# A minibinder against the yeast GRASP65 homolog

The target is a GRASP-type PDZ domain of Saccharomyces cerevisiae GRASP65 homolog protein 1: SGLRIVWVDEMQFQLQSFFDYIVGFNDDPVPVVSNQHGFSYPDYRRITSIFNEHCGRTLKVNIWSAKGGTFRDEYISIISKESDDLDDVSLNHDERRPSSGEAHQFQALGFKVQWTPL

The starting binder has 93 residues: SRLRRRLRYLRHYMQVIAELAEGLGLLPEYMRKAAEAQKKYLGSPPEVKFENGRISIKMTKEHIRKFEKNAFELMRELVALIRELQAIRKARQ

Predicted starting complex, target first:
């Protein structure tokens, strides 16, 4: 599974929507949790912690591209400090759609993601 | 606003350049290259500081006016510098 990039801002030239998947941060796989039924989904608390640790700096994001099946790294700037954008990680997995906060965090970073089985 | 968002991207790409270049021992060279790209599209290089691991940029009204016209071209050149740095890093692995 991975976080599929499903939208990019006009000025986000580092990522390509629908082809790129986030598969890790700082060379560690995207943190996941499993429920007792075996479904895995992103560990949002841990992802938020990773982002907060990089506030004001860049975070290394490991990308897998469906164009050619290749891996690369991109460096994404994390907007400094507590804003609604950092506290609301937006993932379209099982329709957890907070009214606005999810989109703001990823829109401030220039992309939106959707949890996707790989 | 659109201007504020685009200025955020300018800072972002400069931040990536600075962090990658610093890690490769190429910071002065790449800050100079980035300043030349900024001069090309903004008329003069804005004041850019990289202090405590963080980029800050001070722009005049004239820089802002030219940035509104040339943001895409400037950002594309800055991303090209990022790609150069990434290629150097990969070659050293």
């Amino acid at each position: 599974s991975g976080l599929r990039i499903v939208w990019v801002d006009e000025m986000q030239f580092q990522l390509q929507s629908f082809f790129d998947y986030i598969v890790g941060f700082n060379d560690d796989p995207v943190p996941v949790v499993s429920n007792q039924h075996g479904f895995s989904y992103p560990d949002y608390r841990r992802i938020t912690s990773i982002f907060n640790e990089h506030c004001g700096r860049t975070l290394k994001v490991n990308i897998w591209s469906a164009k050619g099946g290749t891996f690369r790294d991109e460096y994404i700037s994390i907007i400094s400090k507590e804003s609604d954008d950092l506290d609301d990680v937006s993932l379209n997995h099982d329709e957890r759609r907070p009214s606005s906060g999810e989109a703001h965090q990823f829109q401030a970073l220039g992309f939106k993601v959707q949890w996707t089985p790989l | 606003s659109r201007l504020r968002r685009r200025l955020r991207y300018l800072r972002h790409y400069m931040q990536v350049i600075a962090e990658l270049a610093e890690g490769l021992g190429l910071l002065p060279e790449y800050m100079r290259k980035a300043a030349e790209a900024q001069k090309k599209y903004l008329g003069s290089p804005p004041e850019v500081k990289f202090e405590n691991g963080r980029i800050s940029i001070k722009m005049t009204k004239e820089h802002i006016r030219k940035f509104e016209k040339n943001a895409f071209e400037l950002m594309r050149e800055l991303v090209a510098l990022i790609r150069e740095l990434q290629a150097i890093r990969k070659a050293r692995q």

The site combines a target loop, Asp9 to Gln14, with strands bearing target Thr58 and Arg72 to Ser77. Helices 1 and 3 of the binder each contact both regions. All structures and binding effects here are computed rather than measured. Below, residues belong to the binder unless assigned to the target.

## Helix 1 across the site

The first mutant has histidine in place of Arg5, glutamine in place of Val16 and isoleucine in place of Gly53, and its predicted engagement falls far below the starting design's. Arg5 originally pairs with target Asp9 and Glu10, Val16 rests on target Tyr75, and Gly53 grazes target Arg57. The mutant cannot be placed reliably, and no swap can be singled out.

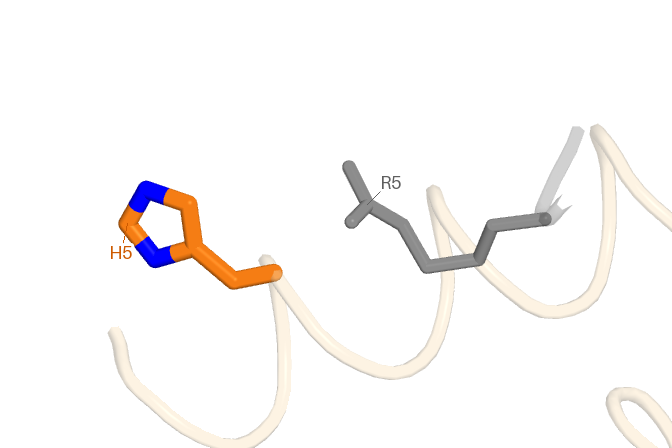
Histidine (orange) in place of Arg5 (gray), with no target residue (otherwise blue) close enough to draw. In every panel, a dashed line is a polar contact in that particular model; the text follows the consensus of the predictions, so the two can differ.

With valine in place of Tyr9, modeled binding appears severely impaired. Tyrosine spans target Asp9, Met11 and Gln12, while valine reaches only the methionine, suggesting that this position needs length.

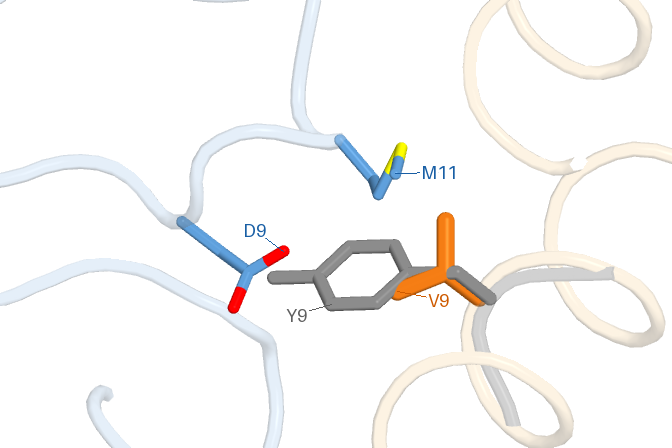
Valine in place of Tyr9, beside target Asp9 and Met11.

With asparagine in place of Arg11, tyrosine in place of Val16 and leucine in place of Arg76, predicted binding is much weaker. Position 11 loses its hydrogen bond to target Ser77, Tyr16 meets target Gln14 as well as Tyr75, and position 76 stays on target Phe13. The binder also shifts, perhaps to accommodate the larger ring.

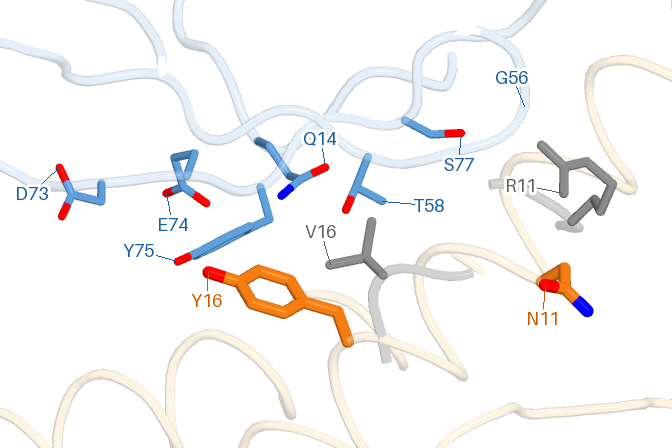
Tyrosine in place of Val16 and asparagine in place of Arg11, with target Gln14, Tyr75 and Ser77.

## Helix 3 at target Glu74 and Phe13

For lysine in place of Arg83, the prediction in a word is worse. Arginine forms a salt bridge with target Glu74 despite the nearby positive charge of target Arg72. Lysine finds no lasting partner, so arginine's reach or forked tip probably matters beyond charge.

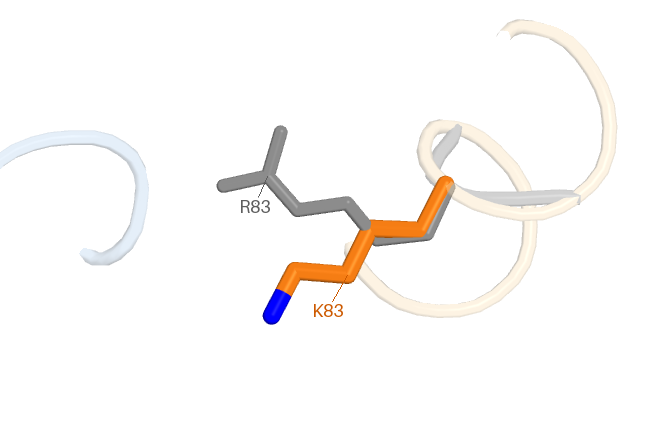
Lysine in place of Arg83, with no target residue close enough to draw.

The model suggests that tryptophan in place of Met75 leaves affinity far lower. The flexible methionine fits against target Met11 and Phe13, where a rigid indole may lack room, though the mutant yields no trustworthy arrangement to inspect.

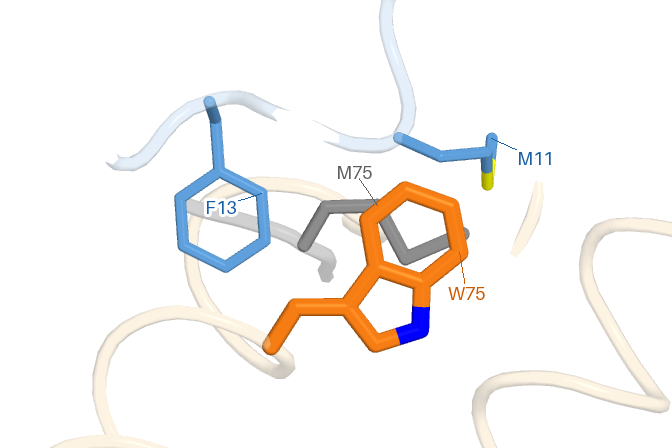
Tryptophan in place of Met75, with target Met11 and Phe13.

Introducing histidine in place of Phe72 has essentially no effect on predicted binding. The new ring keeps the contact with target Phe13 and adds target Met11, so a more polar aromatic seems acceptable.

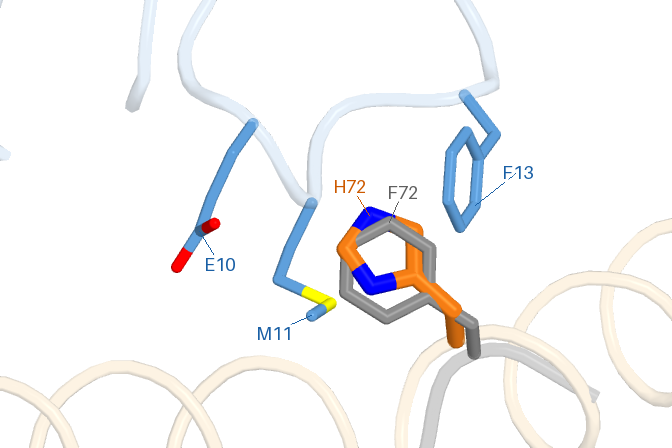
Histidine in place of Phe72, near target Glu10, Met11 and Phe13.

## The target's strands and Met11 loop

With valine in place of Leu20, phenylalanine in place of Arg54 and glutamate in place of Arg76, predicted engagement is comparable to the running best, still the starting design. Positions 20 and 76 remain against target Tyr75 and Phe13, respectively. On the binder's second strand, position 54 trades a hydrogen bond to the target Gly56 backbone for packing against target Gly56 and Arg57.

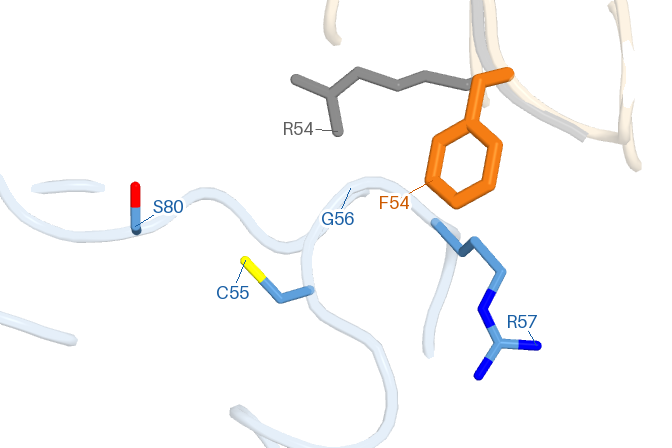
Phenylalanine in place of Arg54, beside target Gly56 and Arg57.

Modeling lysine in place of Tyr9 appears to leave binding unaffected. Lysine lets go of target Asp9 but lies along target Met11 and Gln12 and hydrogen-bonds to the target Leu109 backbone. Its long chain plausibly supplies the reach that valine lacks.

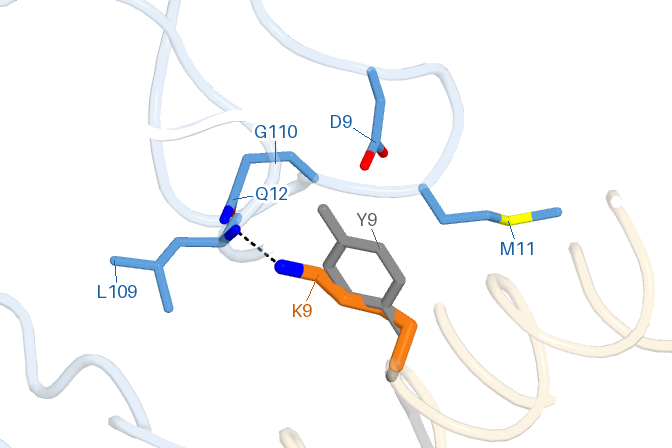
Lysine in place of Tyr9, with target Met11, Gln12 and Leu109.

With phenylalanine in place of Tyr9, threonine in place of Val16 and alanine in place of Gln86, predicted binding is improved, and this mutant becomes the running best. Phe9 keeps tyrosine's loop contacts, and Thr16 stays on target Tyr75. Ala86 joins it there, giving up glutamine's hydrogen bond to the target Asp73 backbone. The binder shifts as well, so the credit belongs to the set.

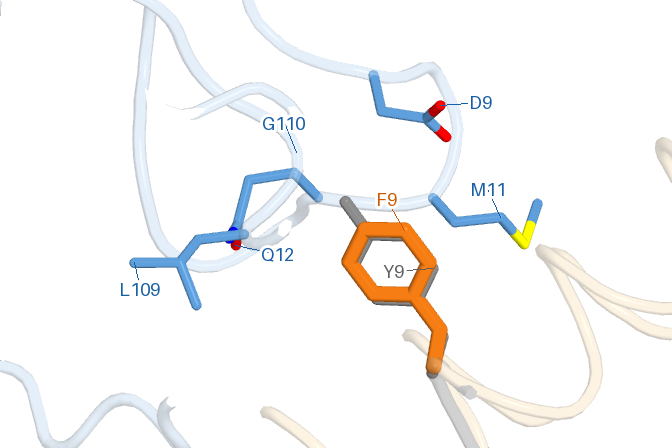
Phenylalanine in place of Tyr9, with target Asp9, Met11 and Gln12.

For asparagine in place of Phe9, histidine in place of Tyr13 and valine in place of Arg83, the computed verdict is far worse. In the running best, Phe9 covers the target loop, Tyr13 hydrogen-bonds to its backbone, and Arg83 links target Gln14 and Glu74. Changing all three leaves no dependable complex from which to apportion the loss.

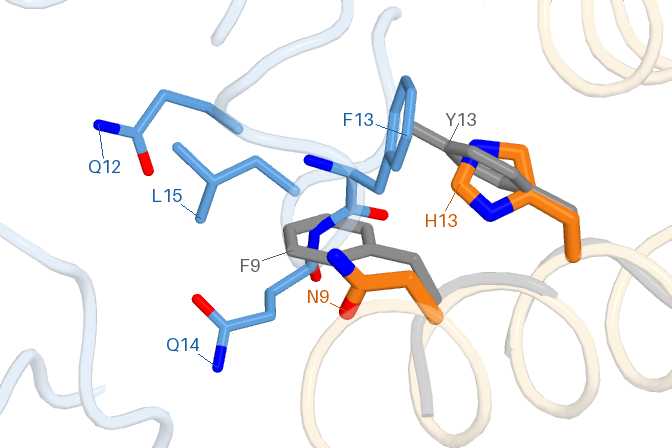
Asparagine in place of Phe9 and histidine in place of Tyr13, with target Gln12, Phe13 and Gln14.

Serine in place of Glu19, the model suggests, leaves affinity about where it was. Glutamate lies against target Arg57 and hydrogen-bonds to both the side chain and backbone of target Thr58, which serine only brushes. Those bonds may be worth little more than the bonds to water they replace.

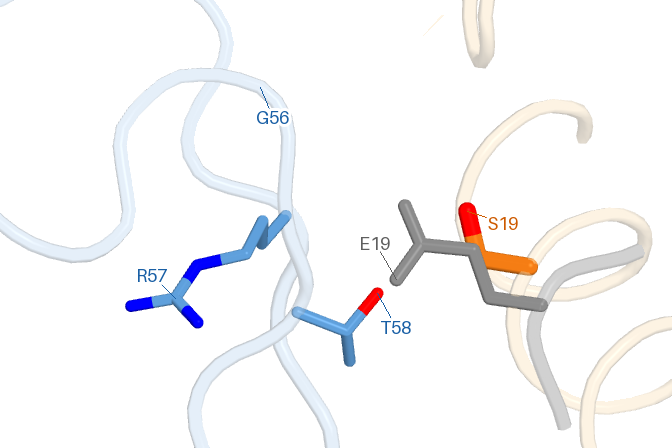
Serine in place of Glu19, near target Gly56, Arg57 and Thr58.

Introducing asparagine in place of Tyr13, histidine in place of Phe72 and glutamine in place of Arg83 sharply impairs predicted binding. Asn13 loses hold of the target loop, and Gln83 forfeits the salt bridge to target Glu74. His72 keeps its packing and adds a hydrogen bond to target Glu10. Since histidine alone is tolerated in the starting design, suspicion falls on the other two swaps.

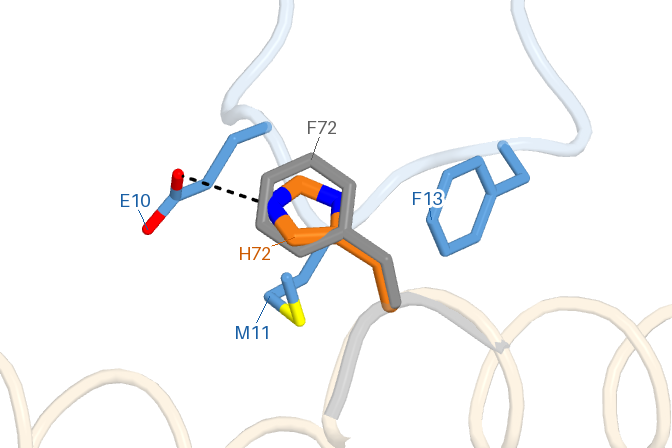
Histidine in place of Phe72, with target Glu10, Met11 and Phe13.

## The ends of the helices

The predicted effect of methionine in place of Ala86 on engagement is negligible. Alanine sits against target Tyr75, whereas methionine merely skims target Asp73 and Glu74. The binder moves, and new salt bridges from Arg4 to target Glu82 and from Arg5 to target Asp87 may compensate.

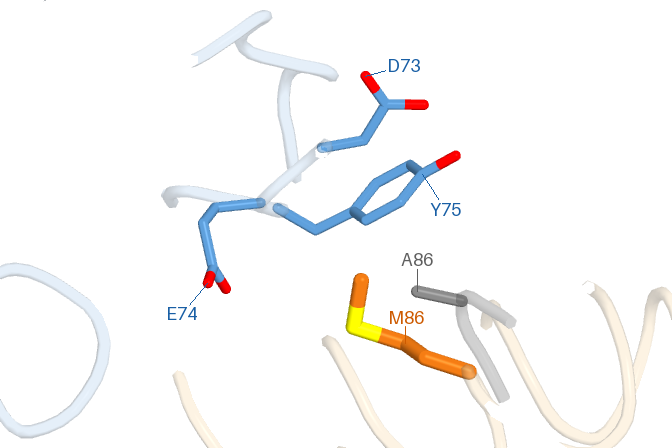
Methionine in place of Ala86, near target Asp73, Glu74 and Tyr75.

When lysine is modeled in place of Arg2, binding appears unchanged. Both side chains are positive, and both make only glancing contact with target Glu10.

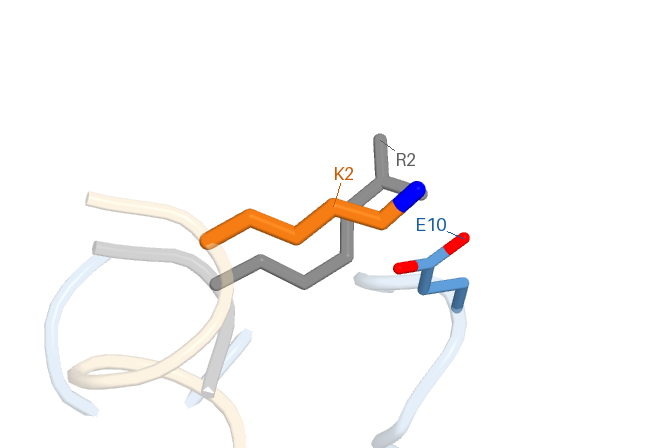
Lysine in place of Arg2, beside target Glu10.

With isoleucine in place of Arg89, predicted binding is improved, and the swap joins the running best. Both residues lean on target Tyr75, so that contact alone does not explain the gain. A compact hydrocarbon may suit the ring better than a flexible, charged chain; elsewhere, Phe9 picks up target Leu109.

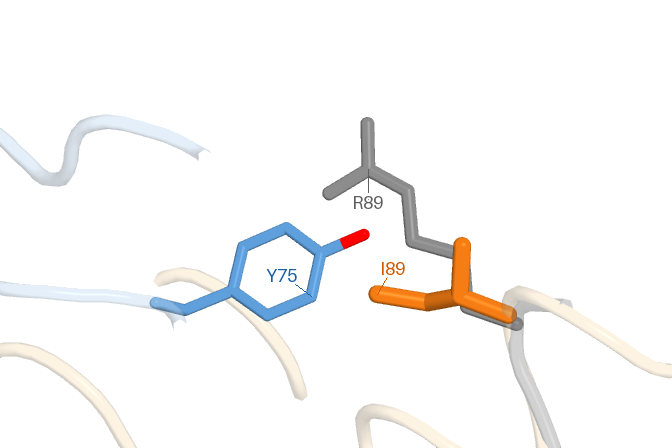
Isoleucine in place of Arg89, beside target Tyr75.

For glutamine in place of His63, the one-word prediction is neutral. Neither side chain keeps contact with the target from this part of helix 3.

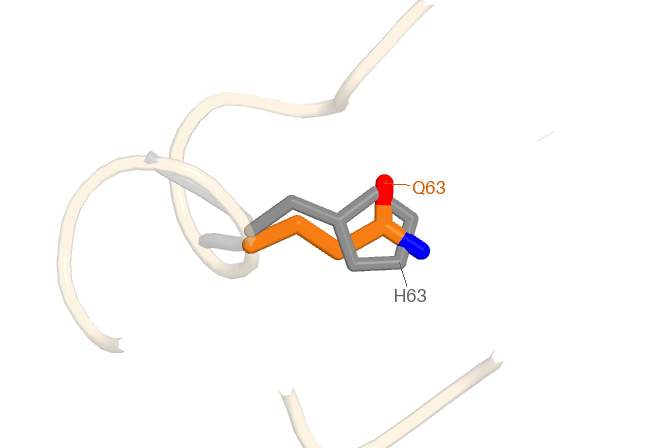
Glutamine in place of His63, with no target residue close enough to draw.

## Around target Thr58, Phe13 and Ser77

According to the model, tryptophan in place of Glu19 leaves affinity much as before. The indole spreads over target Gly56, Arg57 and Thr58 without glutamate's hydrogen bonds. As with serine, those bonds look dispensable.

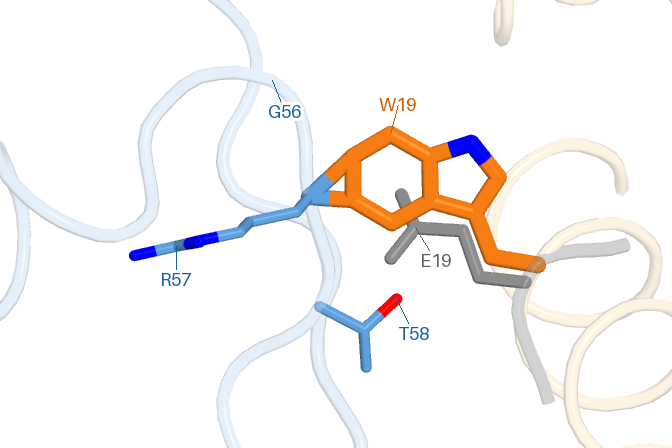
Tryptophan in place of Glu19, with target Gly56, Arg57 and Thr58.

Introduced into the present running best, histidine in place of Phe72 slightly improves predicted binding and is carried forward. The ring retains target Met11 and Phe13 while releasing target Glu10. The contacts do not explain this small gain from a swap that is neutral in the starting design.

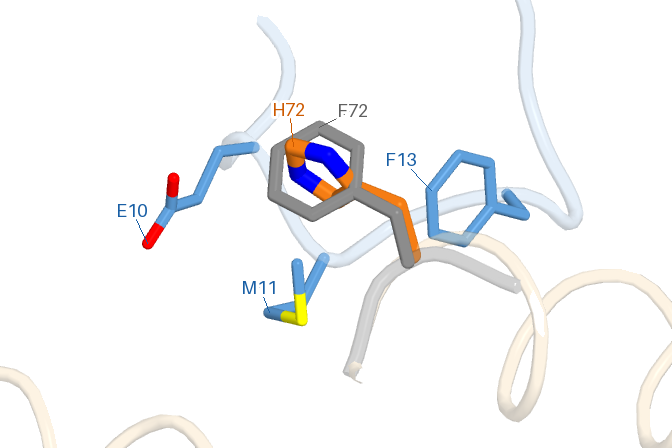
Histidine in place of Phe72, beside target Glu10, Met11 and Phe13.

With glycine in place of His12, glutamine in place of Tyr13 and valine in place of Thr16, predicted engagement is comparable to the running best, which stands. Gly12 nearly loses touch with target Ser77 and Ile79, and Gln13 exchanges tyrosine's bonds to the loop backbone for one to target Gln14. Val16 loses a hydrogen bond to the target Ser77 backbone but nestles among target Thr58, Tyr75, Ile76 and Ser77, possibly offsetting the losses.

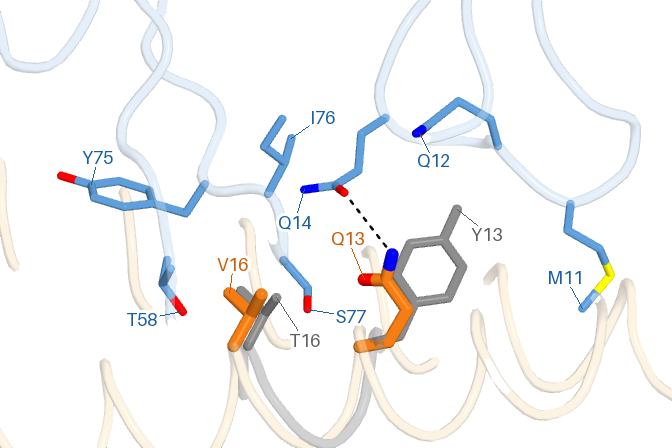
Valine in place of Thr16 and glutamine in place of Tyr13, with target Gln14, Thr58, Tyr75 and Ser77.

## The whole interface

The best design overall, predicted to bind far better than the start, carries Phe9, Thr16, His72, Ala86 and Ile89: SRLRRRLRFLRHYMQTIAELAEGLGLLPEYMRKAAEAQKKYLGSPPEVKFENGRISIKMTKEHIRKFEKNAHELMRELVALIRELAAIIKARQ

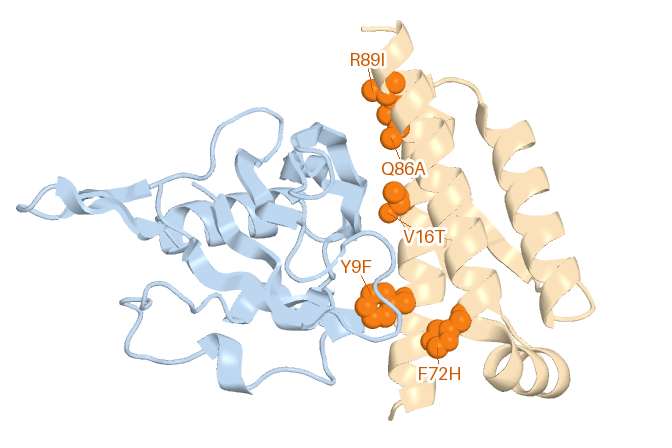
The final complex, with the target pale blue, the binder pale orange and side chains that differ from the start as orange spheres.

The predictions favor a binder that covers two largely nonpolar patches, one at target Met11 and Phe13 and the other at target Tyr75. At the first, they favor an aromatic or long side chain at binder position 9, methionine at 75 and a ring at 72, where histidine has at most a slight edge. Position 13 seems to need a hydrogen bond to the loop, from tyrosine or perhaps glutamine, although it changes only alongside other swaps.

Around target Tyr75, they favor isoleucine over arginine at binder position 89 and, on evidence from combined swaps, compact threonine or valine at 16, with alanine acceptable at 86. Arg83 is best kept for its salt bridge to target Glu74, while binder positions 2, 19 and 63 tolerate the swaps tried.

The predictions argue most directly against valine at binder position 9, tryptophan at 75 and lysine at 83. Less directly, they argue against larger residues at 16 and against shortening Tyr13 and Arg83 together.